Interviewer: The target is large ribosomal subunit protein eL31 from Halobacterium salinarum: SASEFDDRFVTVPLRDVTKVPSHERAGEAMNIIRQHLAKQFAVDEDAVRLDPSINDAVWSEGNNNPPRKLRVHAGSFAEDGETVVEADYEG

The starting design is a 77-residue minibinder: GPLTLSAKEARRIARRYGLSPEDPIAGFAVDVRKAKEAYIVEAENAKTEESMEFRPYSDEALVVFLEKLAKELKAMQ

Co-folded model of the target and the binder:
Amino acid sequence: SASEFDDRFVTVPLRDVTKVPSHERAGEAMNIIRQHLAKQFAVDEDAVRLDPSINDAVWSEGNNNPPRKLRVHAGSFAEDGETVVEADYEG
Amino acid sequence: GPLTLSAKEARRIARRYGLSPEDPIAGFAVDVRKAKEAYIVEAENAKTEESMEFRPYSDEALVVFLEKLAKELKAMQ
């Protein structure tokens, strides 16, 4: 939908980052967020656009300490006949 | 837009679409609250800990969101 009615806040659990070495956890958190949103909106991962604010939130306490979950604002829209998802961190 | 429904009335509309806190769809229990400037629709899956929140700003937007949410969750099953 092109309307704001598709906008939502999505809480993505990130506890699975503990399955990778600690210095890789912030990067894995970004992967988990992308994968979660792609699945939720039924799009390919490369159709998910994460605003830099999400990266800032994930890395805010360093590589080893991403949050246990992250609440993001996400919505989908049509672009050139394809569905894309954009997300940002609003606290 | 105007928010003329009570929280109880909003929840009754959600139930017409099969959305309730006691009968999850695809694991998501859905509840509806009324805030000052918007309704708040929350869908929470206690098993996976994932959740979604929508903030319709009018009676009409609430109905559109509830119908869409119900269709989306049913498609996940």

How does it sit on the target?

Designer: Its third strand pairs with a target strand, through backbone hydrogen bonds from binder S51 and E53 to target T11 and F9. Its second helix rests A61, V64 and F65 against target F5, and salt bridges flank both patches. These structures and every effect on binding are computational predictions, not measurements.

Interviewer: What does E50Y/M52E do to the binder?

Designer: The modelled interaction gets much weaker. In the starting design, E50 lies against target P13 and H36, and M52 against target Q40. The variant has no reliable placement, so its contacts cannot tell us which substitution is responsible.

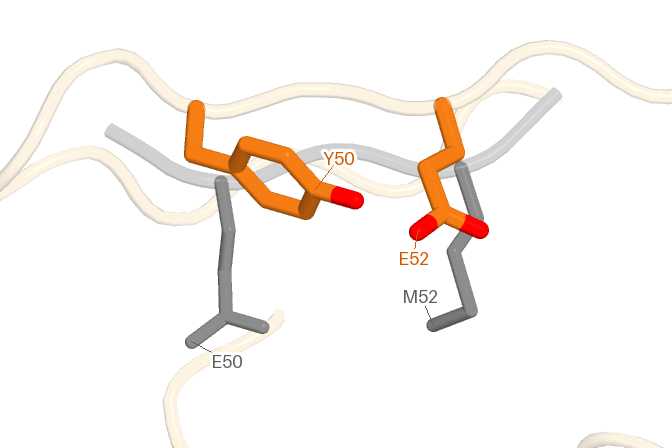
E50Y/M52E, with the old binder laid onto the new pose and no target residue near enough to draw; close-ups show old side chains in gray, new ones in orange and target residues in blue. Here and below, any dashes link polar atoms that lie close in one sampled model; the text goes by what most predictions agree on, which may be fewer bonds.

Interviewer: And A46K/F65A?

Designer: That makes the modelled interaction much stronger, and the variant becomes the parent sequence. Loop position 46 has no lasting target contact before or after. Alanine at 65 gives up the packing against target F5, while binder R55 gains contact with target F9. Removing a bulky ring may let the binder settle better, but the two substitutions cannot be credited separately.

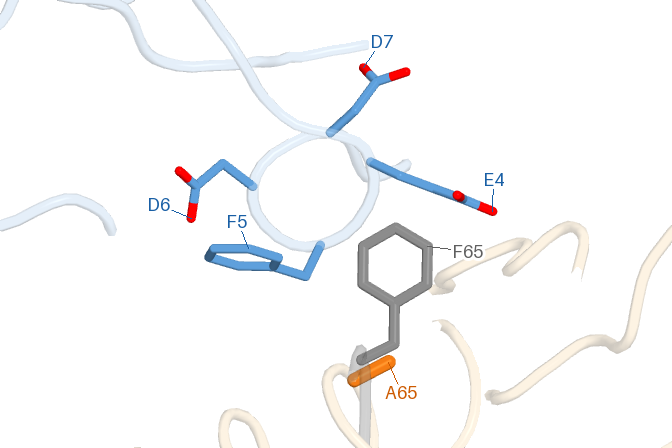
F65A, with target E4, F5, D6 and D7.

Interviewer: What about S51E/V64S on that parent sequence?

Designer: The modelled interaction is far weaker, so neither is kept. Glutamate at 51 retains the hydrogen bonds to target T11 and adds packing there, while neither residue at helix position 64 steadily touches the target. Binder F54 and K68 even gain contacts with target D6 and E4, respectively. The contacts don't explain this loss.

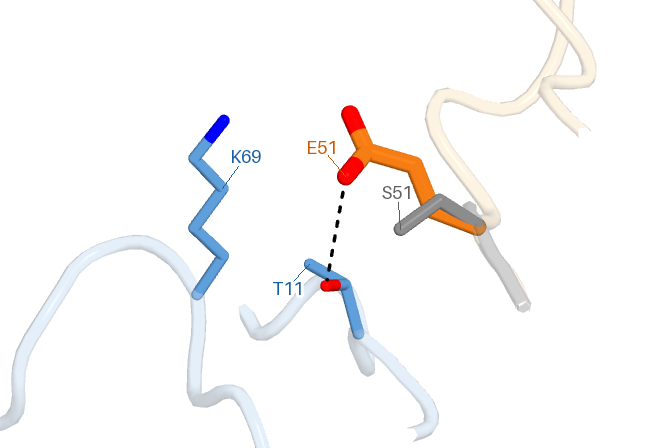
S51E, with target T11 and K69.

Interviewer: How does M52Y/A65F fare?

Designer: It greatly weakens the modelled interaction, and the parent sequence stays. A rigid ring replaces the flexible methionine beside target Q40, phenylalanine returns to the helix, and the binder can no longer be placed with confidence. Crowding at either site is plausible.

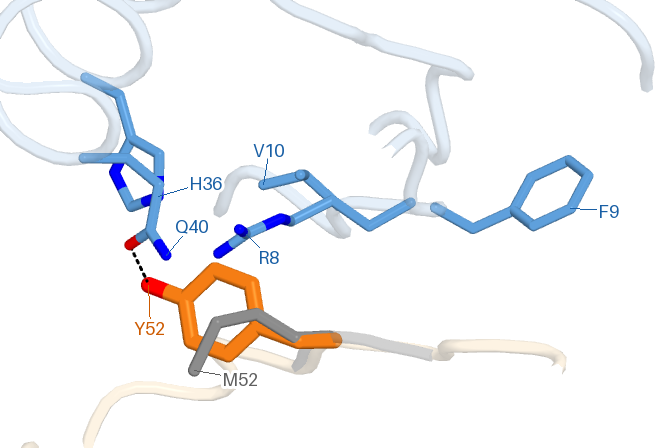
M52Y, with target R8, F9, V10, H36 and Q40.

Interviewer: And A65V alone?

Designer: The modelled interaction gets slightly stronger, and valine is carried forward. Where alanine has no steady contact, valine nestles against target E4 and F5. Binder F54 and E72 also reach target F5, although binder K68 loses its salt bridge to target D6. A compact hydrophobic side chain seems to fill this space without crowding it.

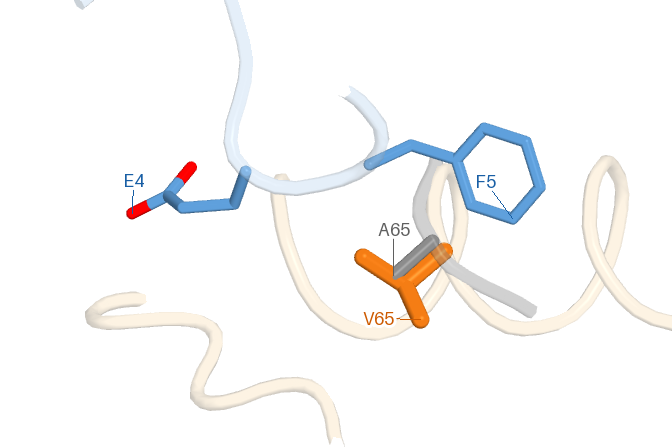
A65V, with target E4 and F5.

Interviewer: What happens with R55L, in the loop after the pairing strand?

Designer: The modelled interaction is essentially unchanged, so arginine stays. It lies against target F9 but also near the positive charge of target R71. Leucine removes that like-charge pairing yet only grazes F9, and binder V65 loses contact with target E4. The effects may cancel.

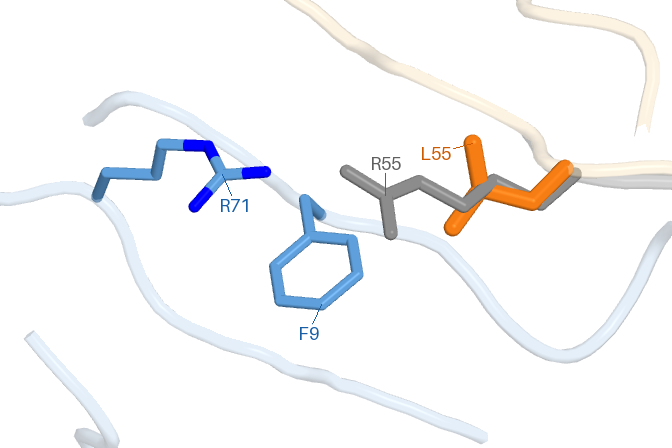
R55L, with target F9 and R71.

Interviewer: What about S51Q/K68M?

Designer: A much weaker modelled interaction rules that variant out. Glutamine keeps the backbone bond to target T11 and packs there, but loses serine's additional hydrogen bond. On the helix, K68 rests on target F5, whereas methionine only brushes F5 and R8. Binder V65 also loses target E4, and binder E72 loses target F5. Despite new contacts from binder E49 and E50, the helix patch may be loosening, though either substitution could be responsible.

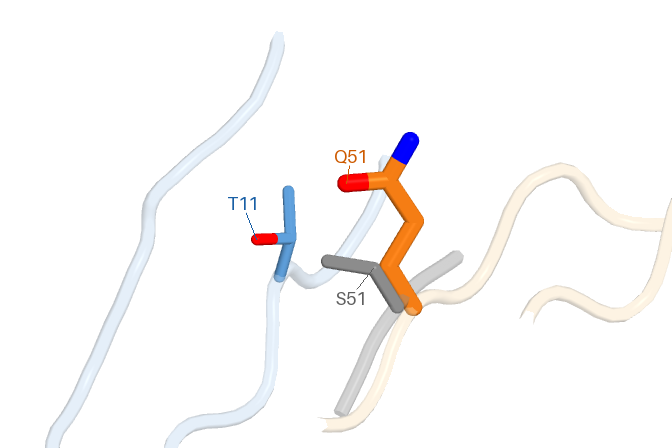
S51Q, with target T11.

Interviewer: And E50S, on the pairing strand?

Designer: The modelled interaction holds about level, and the parent sequence keeps glutamate. E50 leans on target H36, while the shorter serine makes only glancing contact with target T11, P13 and H36. That suggests neither the length nor the charge at 50 contributes much.

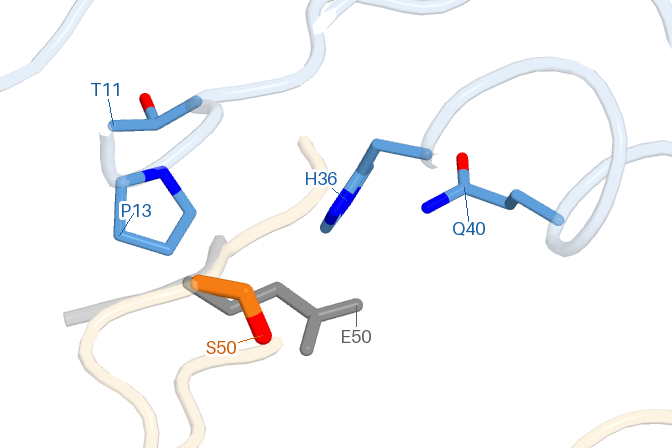
E50S, with target T11, P13, H36 and Q40.

Interviewer: How does I40V/V65A compare?

Designer: Here the modelled interaction gets weaker, so both are dropped. Position 40, on the binder's second strand, makes no steady target contact either way. Shrinking V65 trades packing against target E4 and F5 for a faint touch on F5. Salt bridges appear from binder E49 to target R15 and binder K68 to target D6, apparently without compensating. Lost packing is a likely cause, though I40V could matter within the binder's fold.

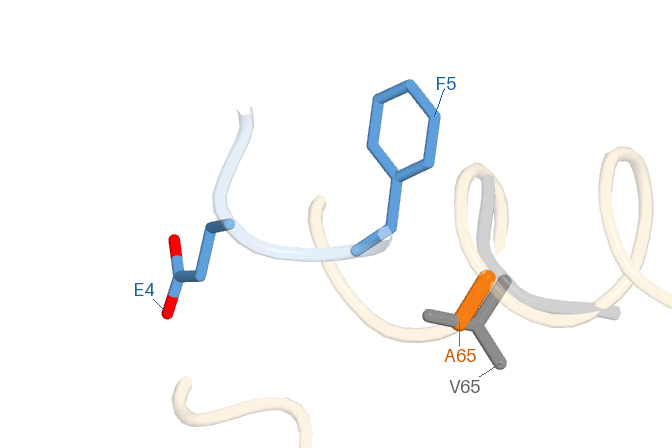
V65A, with target E4 and F5.

Interviewer: What does S51G/E72M do?

Designer: It strengthens the modelled interaction, and both substitutions enter the parent sequence. Glycine keeps only the backbone hydrogen bond to target T11. Methionine at helix position 72 still lies against target F5, but gives up glutamate's salt bridge to target R8. Those two lost polar contacts therefore look dispensable here. A nonpolar side chain may suit the F5 ring better, but neither substitution is isolated.

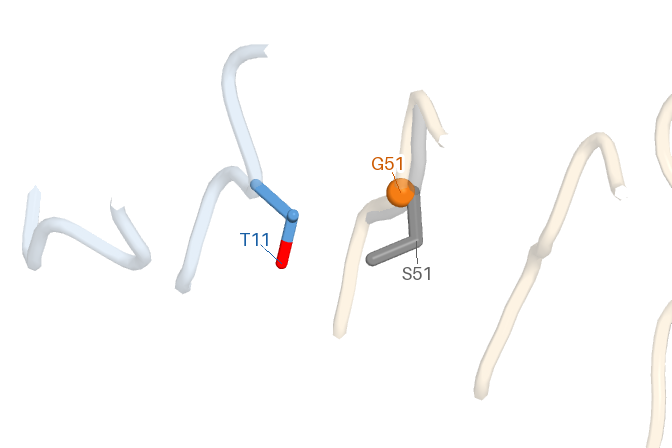
S51G, with target T11.

Interviewer: And V65A by itself, on this parent sequence?

Designer: The modelled interaction weakens, so valine stays. Alanine cannot maintain the contacts with target E4 and F5. Binder F54 and K68 also lose target F5, with K68 forming a salt bridge to target D6 instead, and binder A61 loses target E4. This single substitution suggests that valine helps seat its neighbours as well.

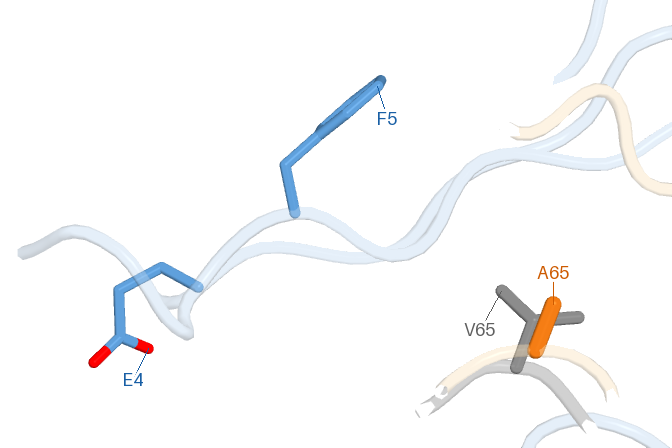
V65A, with target E4 and F5.

Interviewer: What about G51S/V65F?

Designer: The modelled interaction becomes much weaker, and the parent sequence stands. Serine regains its extra hydrogen bond to target T11, and phenylalanine touches target E4 and F5 as valine does. Some contacts appear elsewhere, but binder F54 and M72 lose target F5, and binder A61 loses target E4. The larger ring may displace its neighbours, though serine could share the blame.

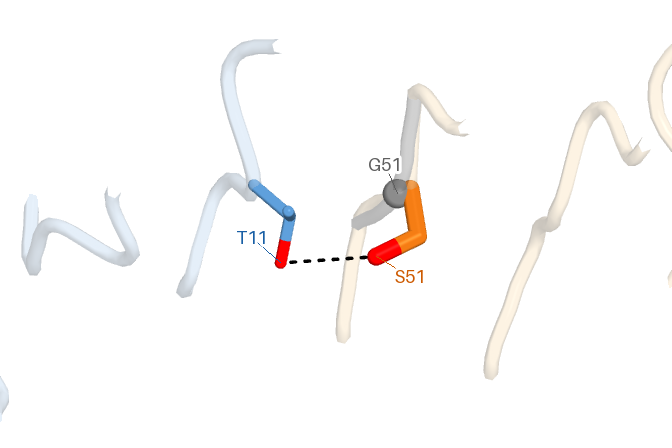
G51S, with target T11.

Interviewer: How does M52Y/F54R turn out?

Designer: It leaves the modelled interaction far weaker and is not kept. In the parent sequence, M52 meets target Q40, and F54 lies against target F5 and R8. The variant's placement is too uncertain to read contacts from. Tyrosine may fit poorly at 52, and arginine at 54 would replace aromatic packing with a positive charge near target R8.

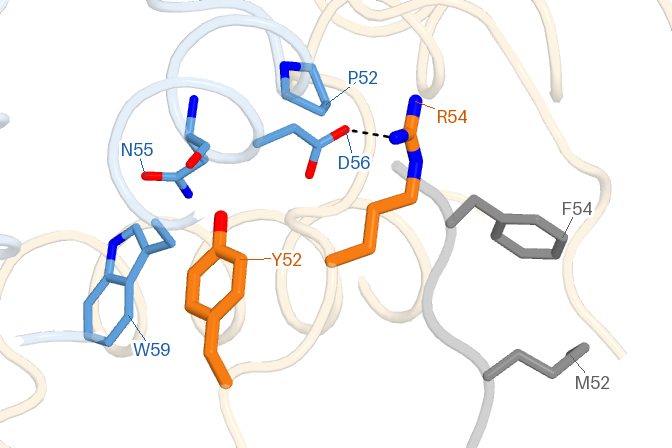
M52Y/F54R, with the old binder laid onto the new pose and target P52, N55, D56 and W59 drawn.

Interviewer: And V65Y/L69W?

Designer: The modelled interaction gets much weaker, so neither is adopted. V65 sits against target E4 and F5, which makes it a close neighbour of binder L69, a residue that just skims F5. With large aromatics at both helix positions, no dependable pose emerges. Excess bulk is a reasonable guess, but it cannot be pinned on either one.

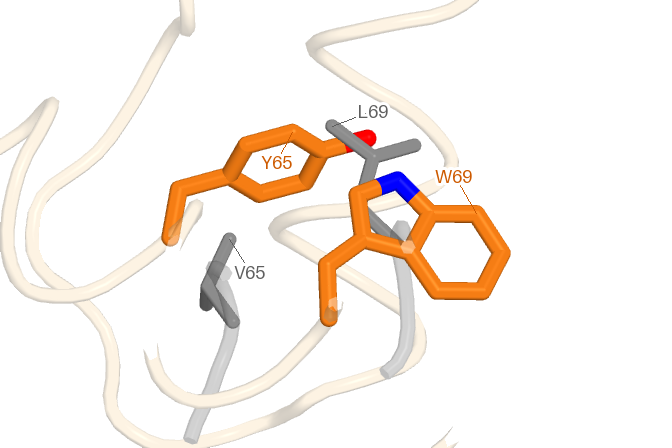
V65Y/L69W, with the old binder laid onto the new pose and no target residue near enough to draw.

Interviewer: Which design comes out best overall?

Designer: The one carrying A46K/S51G/F65V/E72M relative to the start: GPLTLSAKEARRIARRYGLSPEDPIAGFAVDVRKAKEAYIVEAENKKTEEGMEFRPYSDEALVVVLEKLAKMLKAMQ

Its modelled interaction is much stronger than the starting design's, and its interface is predicted with confidence.

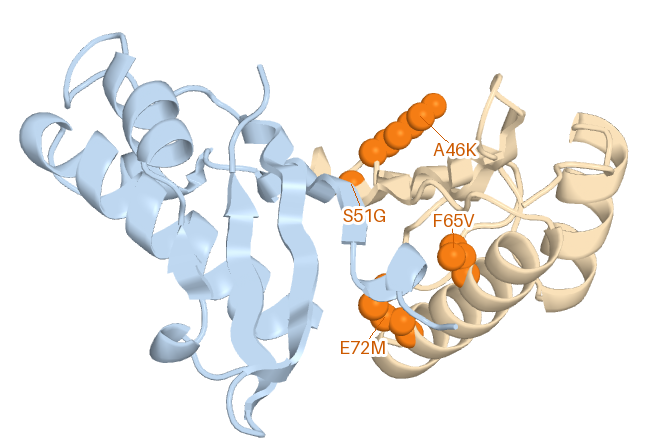
The whole final complex, with the target in pale blue, the binder in pale orange and side chains that differ from the start as orange spheres.

Interviewer: So what does this target want from a binder?

Designer: The predictions favor a paired strand alongside a helix that packs around target F5. On the strand, binder G51 and E53 make backbone bonds to target T11 and F9, while binder E49 and E53 form salt bridges with target R15 and R71. Keep flexible M52 against target Q40, aromatic F54 against target F5 and R8, and a small residue at 51, bearing in mind that these three preferences come from paired substitutions. Binder positions 50 and 55 tolerate serine and leucine, respectively.

On the helix, the clearest predicted preference is valine over alanine at 65, with binder K68 and M72 completing the packing around target F5. Salt bridges to target D6 and R8 appear optional. The predictions argue against large aromatics at 65, tyrosine at 52, and glutamate or glutamine at 51: every variant introducing one has a much weaker modelled interaction, though always alongside another substitution.